# Fitting a helical minibinder to a DDE-type integrase

How can a small protein satisfy exposed charges, aromatic rings and bare backbone groups all at once? That is the problem posed by this site on a DDE-type integrase/transposase/recombinase from the Bacteroidota/Chlorobiota group. Every structure here is computed, and every verdict on binding is predicted rather than measured.

Our target: MWATDITYIPMKNGFMYLMAIIDLYSRYVVHWSVSNSMEAEWCTKVFKEAVERQGAPKILNTDQGSQFTSEVFSKAVLAHSQLSMDGKGRATDNAFIERLWRTVKYEKVYLEPPTDGVHLYHILHSFFDEYNHKRRHNSIEDDRPKDRYFSCNPPRNNQVRAA

Our starting binder, 68 residues long: NDEDAKFQLKMLKEFVKEAKRLRDLKDMLLFLLIQYYRAKYEGASPEILERFLETAKEFIEKIEKFSQ

The two are predicted to dock like this:
Amino acid sequence: MWATDITYIPMKNGFMYLMAIIDLYSRYVVHWSVSNSMEAEWCTKVFKEAVERQGAPKILNTDQGSQFTSEVFSKAVLAHSQLSMDGKGRATDNAFIERLWRTVKYEKVYLEPPTDGVHLYHILHSFFDEYNHKRRHNSIEDDRPKDRYFSCNPPRNNQVRAA
Amino acid sequence: NDEDAKFQLKMLKEFVKEAKRLRDLKDMLLFLLIQYYRAKYEGASPEILERFLETAKEFIEKIEKFSQ
């Protein structure tokens, strides 16, 4: 089961948007992207890229944001997976990705806001690489996200894993 | 410097008006408070510090409305 969400990243001069797709079982960040706009086409591209790299999940969980309720996004997801959306009053459906956002923002963004999108990309690339491949989590028995993810999803053709 | 702070304050005031999710308000209030204490430590003018606190009050008021 994957979850996806979009968050605001405060920059030195404005905002950017960060979208990530996380595997809820392993906490592995399957894919992520940054954009100047929160368009449904962008969200759709991010999902398609994740599927191309990792294969489709059984279920993708989202909130009820207009970008996720759009026809272009929902059709792309339903071609591969079931689509589950958080209902009003479901307080914890995205708790893990919300915790990820706080970790990214507190560790990398709030103390020194990124100067531009290239700077933000490099910060995030380094952060998600460390998060997926080096950081251990008590909630998954002190494993690294890569260890649990790839035990259930063996890599195809022994390639370097993206994210 | 006071010019960077003024830009951040403009950005934050626009954000609080447009924000639709409680978690976005809470997250950006945390960012605002960090920038306030950083500006205070670096010797920003009293006028700038007061504007940060006024903006923080706007965030808190909107957060309270979500909690009702």

The binder's first helix lies against the target's strands and turn between Tyr8 and Phe15. Its connecting loop reaches target Asp5 and Asp63, and its second helix runs past target Arg102 toward Tyr110. We compare each variant with the reference, the best design so far.

## 1. Q8V + M28N

Binder Gln8, in the first helix, grazes target Pro113, while Met28, in the second, rests on target Pro10 and Phe15. This variant's predicted grip is far looser than before. No reliable pose emerges; lost nonpolar packing at position 28 is plausible, though either mutation could be responsible.

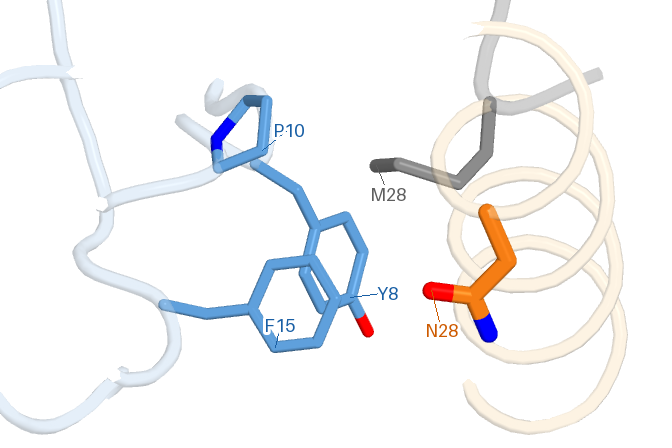
M28N laid onto the reference pose, with the old side chain gray, the new one orange, and target Tyr8, Pro10 and Phe15 blue. Dashes in these pictures mark polar contacts in a single prediction; the text follows the consensus of the predictions, so the two can differ.

## 2. M11Y + D27F

In the binder's first helix, Met11 touches target Gly14 and Phe15; in its second, Asp27 forms salt bridges with target Arg102 and Lys105. The computed call on binding is favorable, and this becomes the reference.

Binder Tyr11 adds contact with target Asn13 and a hydrogen bond to the backbone of target Met11. Phe27 trades the salt bridges for packing against target Glu98, Trp101, Arg102 and Lys105. Long charged side chains have hydrocarbon stems, which may suit a ring, but we cannot divide the credit between the mutations.

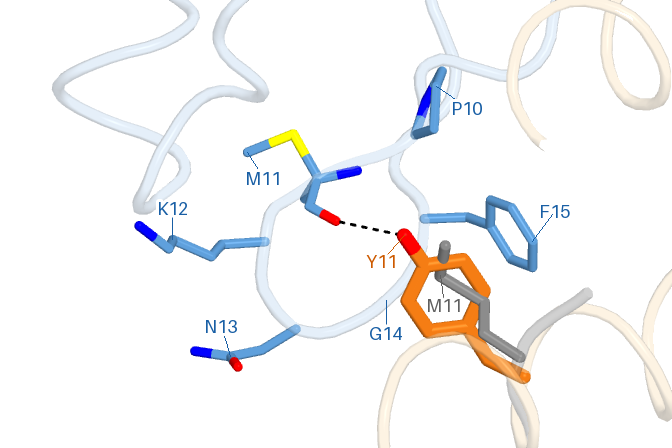
M11Y beside the target stretch from Pro10 to Phe15.

## 3. M28D + R38V

Binder Met28 covers target Pro10 and Phe15, and Arg38, farther along the second helix, hydrogen-bonds to the backbone of target Leu111. Bearing both substitutions, the binder is predicted to bind much less strongly. Its placement is uncertain; burying a carboxylate and losing a hydrogen bond could both be costly.

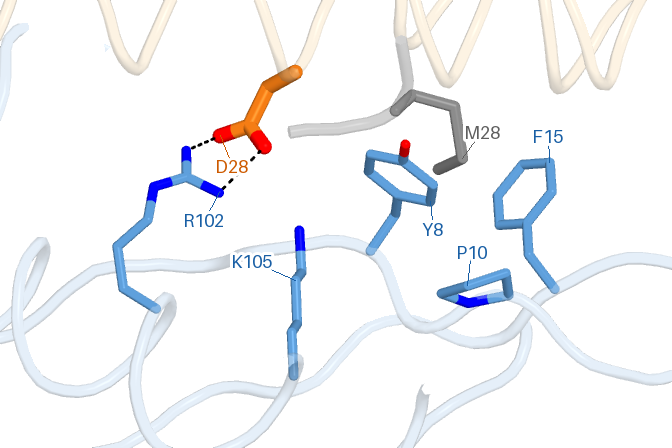
M28D with target Tyr8, Pro10, Phe15, Arg102 and Lys105.

## 4. F15I + R38A

The binder's own Phe15, in the first helix, meets target Tyr8 and Phe15, while Arg38 holds the backbone of target Leu111. For this binder, the pair is predicted to hinder binding severely. Ile15 keeps both partners, but Ala38 has no lasting contact, and binder Tyr11 loses its hydrogen bond. Suspicion therefore leans toward R38A.

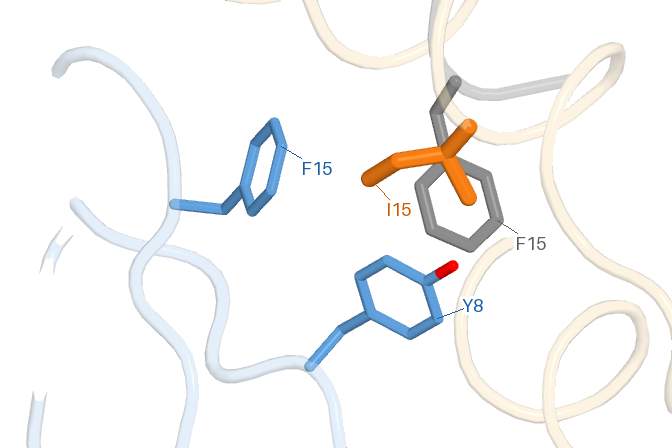
F15I beside target Tyr8 and Phe15.

## 5. F7Y

Binder Phe7, early in the first helix, leans on target Asn13. The F7Y variant's modelled grip is about as tight as before. Tyrosine touches the same residue, its hydroxyl apparently adding little, and the reference is unchanged.

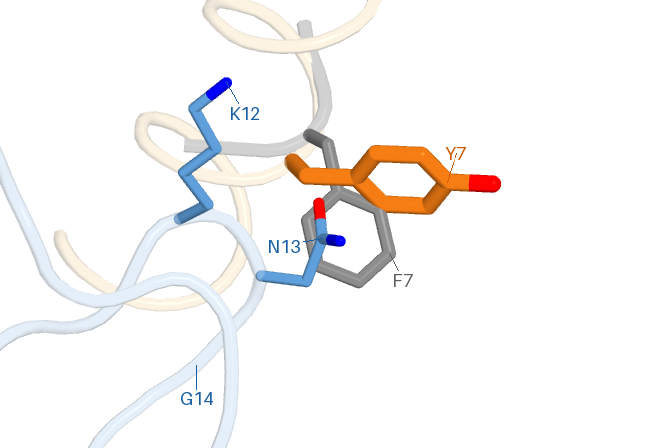
F7Y near target Lys12, Asn13 and Gly14.

## 6. R21V

From the binder's loop, Arg21 forms salt bridges with target Asp5 and Asp63 and hydrogen-bonds to the backbone of target Ile6. Evaluated for binding, R21V draws a strongly unfavorable prediction. No dependable pose remains, probably because valine offers neither the charge nor the reach to engage those acids.

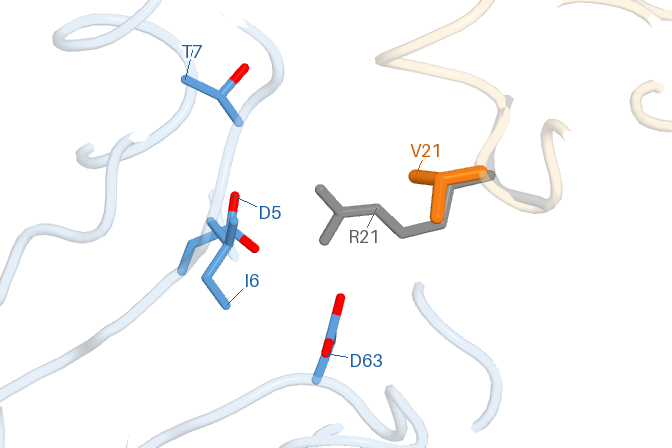
R21V overlaid on the reference pose, with target Asp5, Ile6 and Asp63.

## 7. F15Y + F27R

Binder Phe15 sits against target Tyr8 and Phe15, and binder Phe27 against the target helix around Trp101. With these substitutions, the binder is expected to bind far less strongly. The new contacts are uncertain. Arginine may be repelled by target Arg102 and Lys105, and the added hydroxyl may also fit poorly.

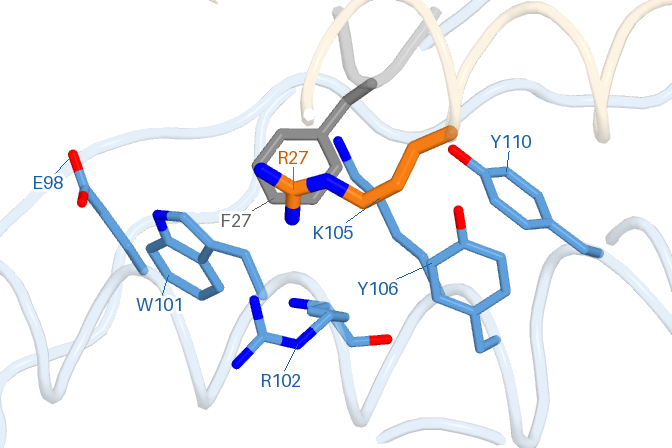
F27R with target Glu98, Trp101, Arg102 and Lys105.

## 8. F15N

Here binder Phe15 changes alone, at its contact with target Tyr8 and Phe15. In the prediction, F15N greatly hinders binding. The binder finds no convincing position, suggesting that a small polar amide cannot replace a hydrophobic side chain against these rings.

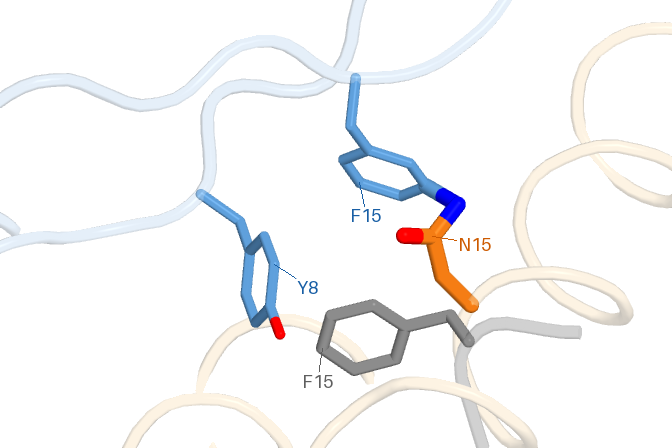
F15N with target Tyr8 and Phe15.

## 9. L30R + I34M

On the binder's second helix, Leu30 touches target Tyr106 and Tyr110, and Ile34 touches the latter. The variant's predicted grip is essentially no tighter or looser. Arg30 adds a hydrogen bond to target Tyr106, and Met34 also reaches target Leu111. These extra contacts bring no evident gain, so neither mutation is kept.

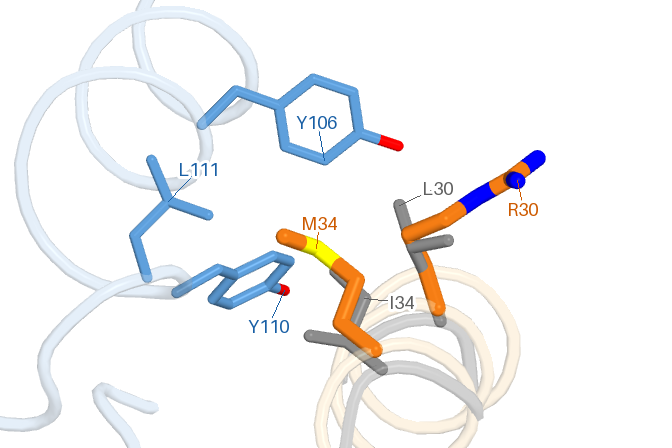
L30R + I34M beside target Tyr106, Tyr110 and Leu111.

## 10. F15L + R23Q

Binder Phe15 contacts target Tyr8 and Phe15; Arg23, opening the second helix, pairs with target Asp5 and lies against target Glu98. The computed verdict on binding is strongly unfavorable. Without a trustworthy pose, we cannot separate the lost positive charge from the altered hydrophobic shape.

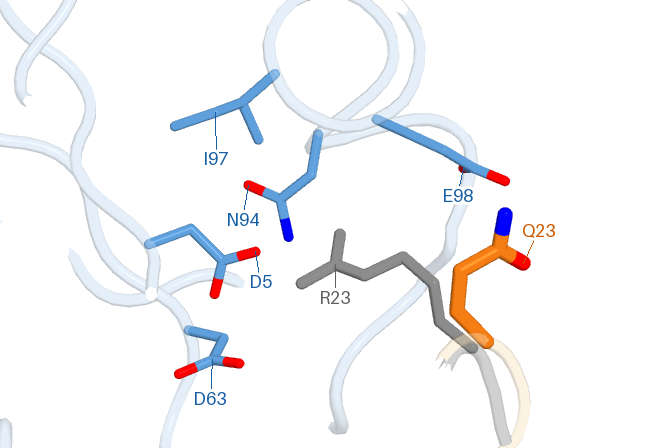
R23Q placed on the reference pose, near target Asp5, Asp63 and Glu98.

## 11. F15M + M28K

Binder Phe15 and Met28 share the target patch formed by Tyr8, Pro10 and Phe15. Carrying both mutations, the binder is predicted to bind much more weakly. It cannot be placed reliably. Lysine's charge would plausibly suit this nonpolar surface poorly, although F15M may contribute.

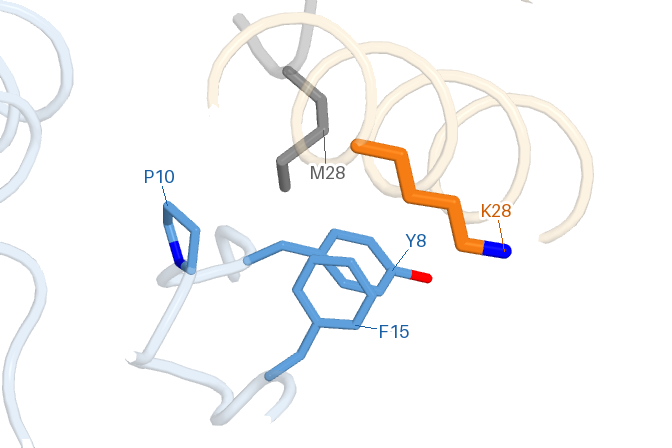
M28K superimposed on the reference pose, with target Tyr8, Pro10 and Phe15.

## 12. D4E + R38Y

Binder Asp4, in the first helix, brushes target Lys12, and Arg38 bonds to the backbone of target Leu111. Together, the mutations sharply hinder predicted binding. Glu4 gains a salt bridge with target Lys12, while Tyr38 only skims target Tyr110 and Leu111. The new ion pair apparently cannot make up for the arginine.

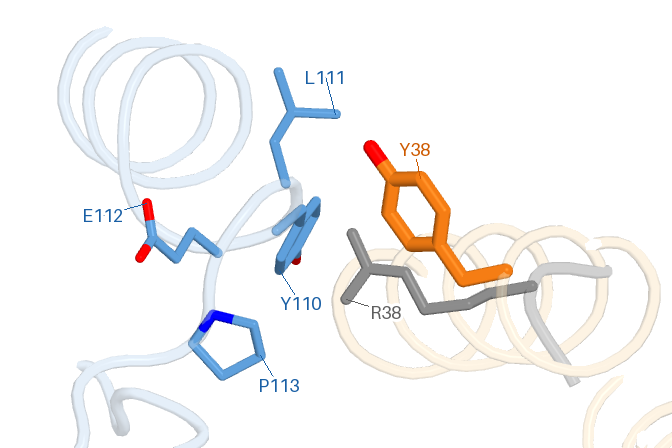
R38Y beside the target loop from Tyr110 to Pro113.

## 13. D24M + R38L

In the binder's second helix, Asp24 rests against target Tyr8, and Arg38 engages the backbone of target Leu111. The computed grip is far looser than before. No pose is credible. Leucine's side chain cannot donate a hydrogen bond, which may explain the loss, but D24M's share is unknown.

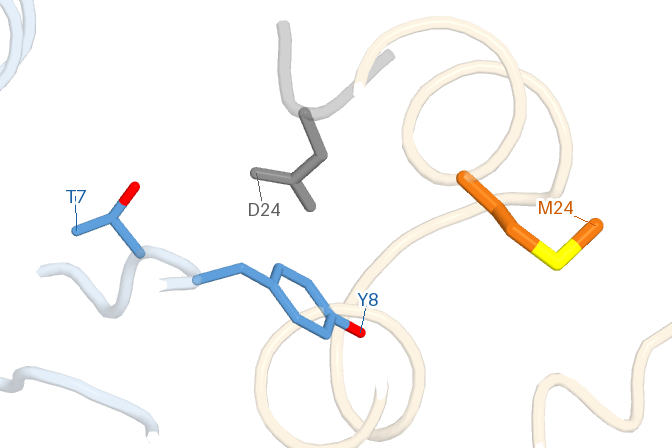
D24M laid onto the reference pose, beside target Thr7 and Tyr8.

## 14. Y11M + R21K

Binder Tyr11 bonds to the backbone of target Met11, and Arg21 engages target Asp5, Ile6 and Asp63. The predicted effect on binding is unfavorable. Methionine gives up the hydrogen bond and target Asn13. Lys21 retains only target Asp63, though binder Arg23 picks up the backbone of target Ile6. Either reduced set of contacts could explain the decline.

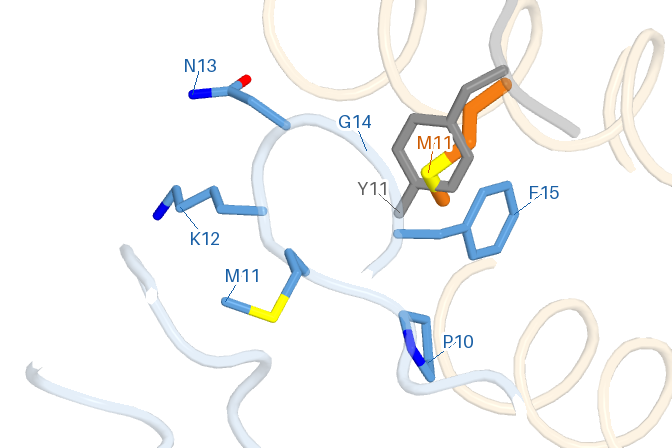
Y11M along the target segment from Pro10 to Phe15.

## 15. F7V

We return to binder Phe7 and its contact with target Asn13. Bearing F7V, the binder is predicted to bind more strongly, and it becomes the reference. Valine touches the same asparagine, so the contacts do not explain the gain.

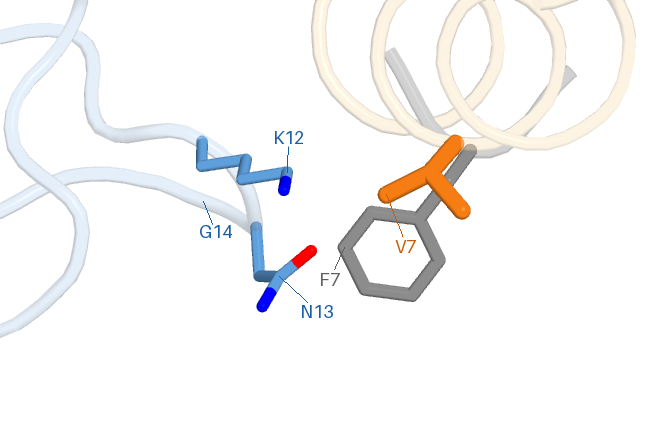
F7V near target Lys12, Asn13 and Gly14.

## 16. K20S

Lys20, in the binder's loop, has no persistent partner on the target. For this binder, K20S is modelled as roughly binding-neutral. Serine finds no partner either, which probably explains the indifference, and the reference keeps lysine.

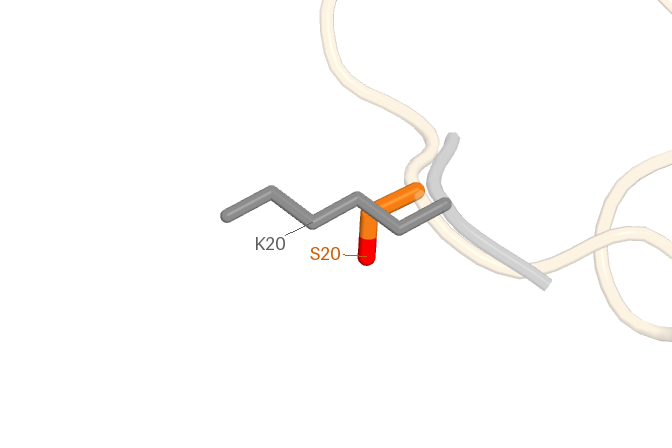
K20S, with no target residue near enough to draw.

## 17. D4Q + F27V

Binder Asp4 lightly touches target Lys12, while Phe27 lies across target Glu98, Trp101, Arg102 and Lys105. This variant's expected grip is much looser. Its pose is unresolved; valine may be too small to cover the ring's footprint, though D4Q cannot be excluded.

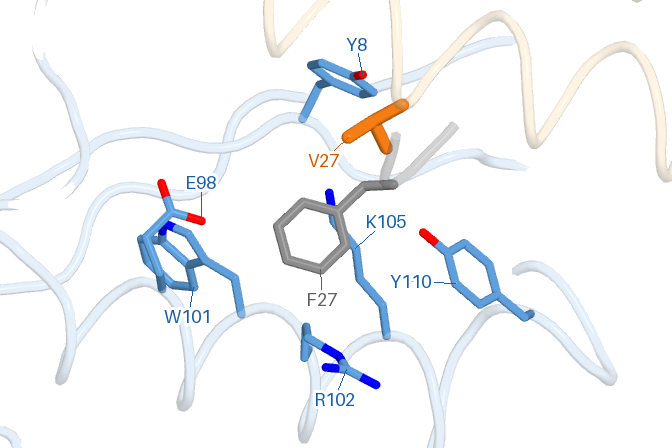
F27V with target Glu98, Trp101, Arg102 and Lys105.

## 18. F15I + L30M

Binder Phe15 meets target Tyr8 and Phe15, and Leu30 meets target Tyr106 and Tyr110. The computed call on binding is favorable, and both mutations join the reference.

Ile15 keeps both partners, Met30 retains only target Tyr106, and binder Tyr11 now reaches target Pro10. Subtle repacking may be responsible, with neither mutation isolated. Since isoleucine is tolerated here, R38A looks the likelier cause of the loss in variant 4.

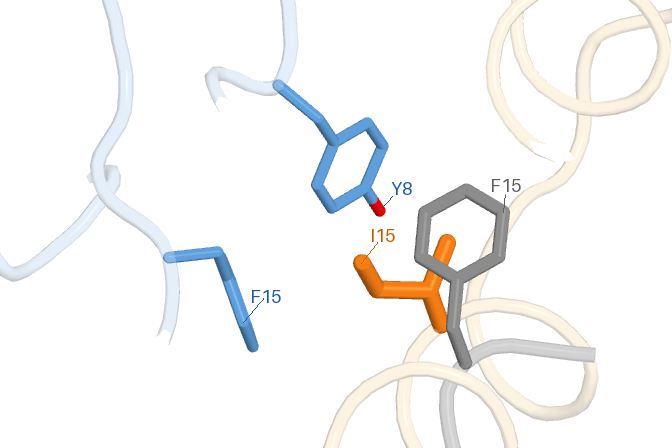
F15I against target Tyr8 and Phe15.

## What this target wants

The best design is variant 18, carrying F7V + M11Y + F15I + D27F + L30M. Its interface is modelled with confidence, and its predicted binding is far better than the starting binder's.

Its sequence: NDEDAKVQLKYLKEIVKEAKRLRDLKFMLMFLLIQYYRAKYEGASPEILERFLETAKEFIEKIEKFSQ

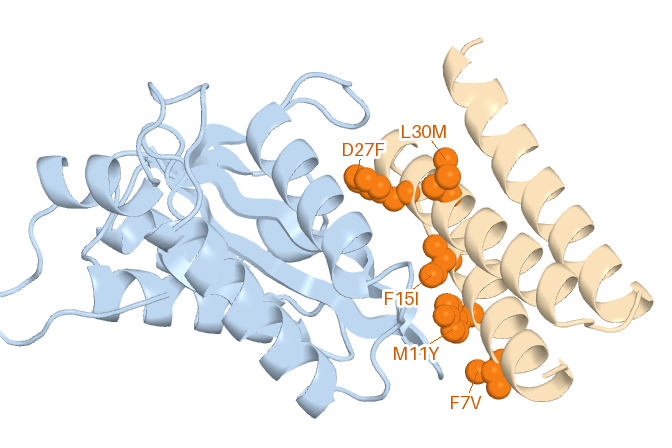
The final complex, with the target pale blue, the binder pale orange, and side chains changed from the start as orange spheres.

The predictions favor a hydrophobic center flanked by arginines. Binder Arg21, facing target Asp5 and Asp63, has the clearest support, with Arg23 nearby. At the other end, binder Arg38 bonds to the backbone of target Leu111 and, in the final design, pairs with target Glu112. Every variant replacing it fares far worse, though always with a second mutation.

Between them, the predictions favor a binder with phenylalanine at 27 against the target helix, tyrosine at 11 for packing and a backbone bond, isoleucine or phenylalanine at 15, and methionine at 28 over target Pro10. Binder Phe31 and Gln35 engage target Tyr110 but remain untested. Valine is preferred at binder position 7, while 20, 30 and 34 appear more tolerant.

They argue against removing those arginines, putting asparagine at 15 and, on the evidence of paired mutations, placing polar or charged groups at 28 or a small or positive side chain at 27. An added hydrogen bond or salt bridge is no guarantee of better predicted binding.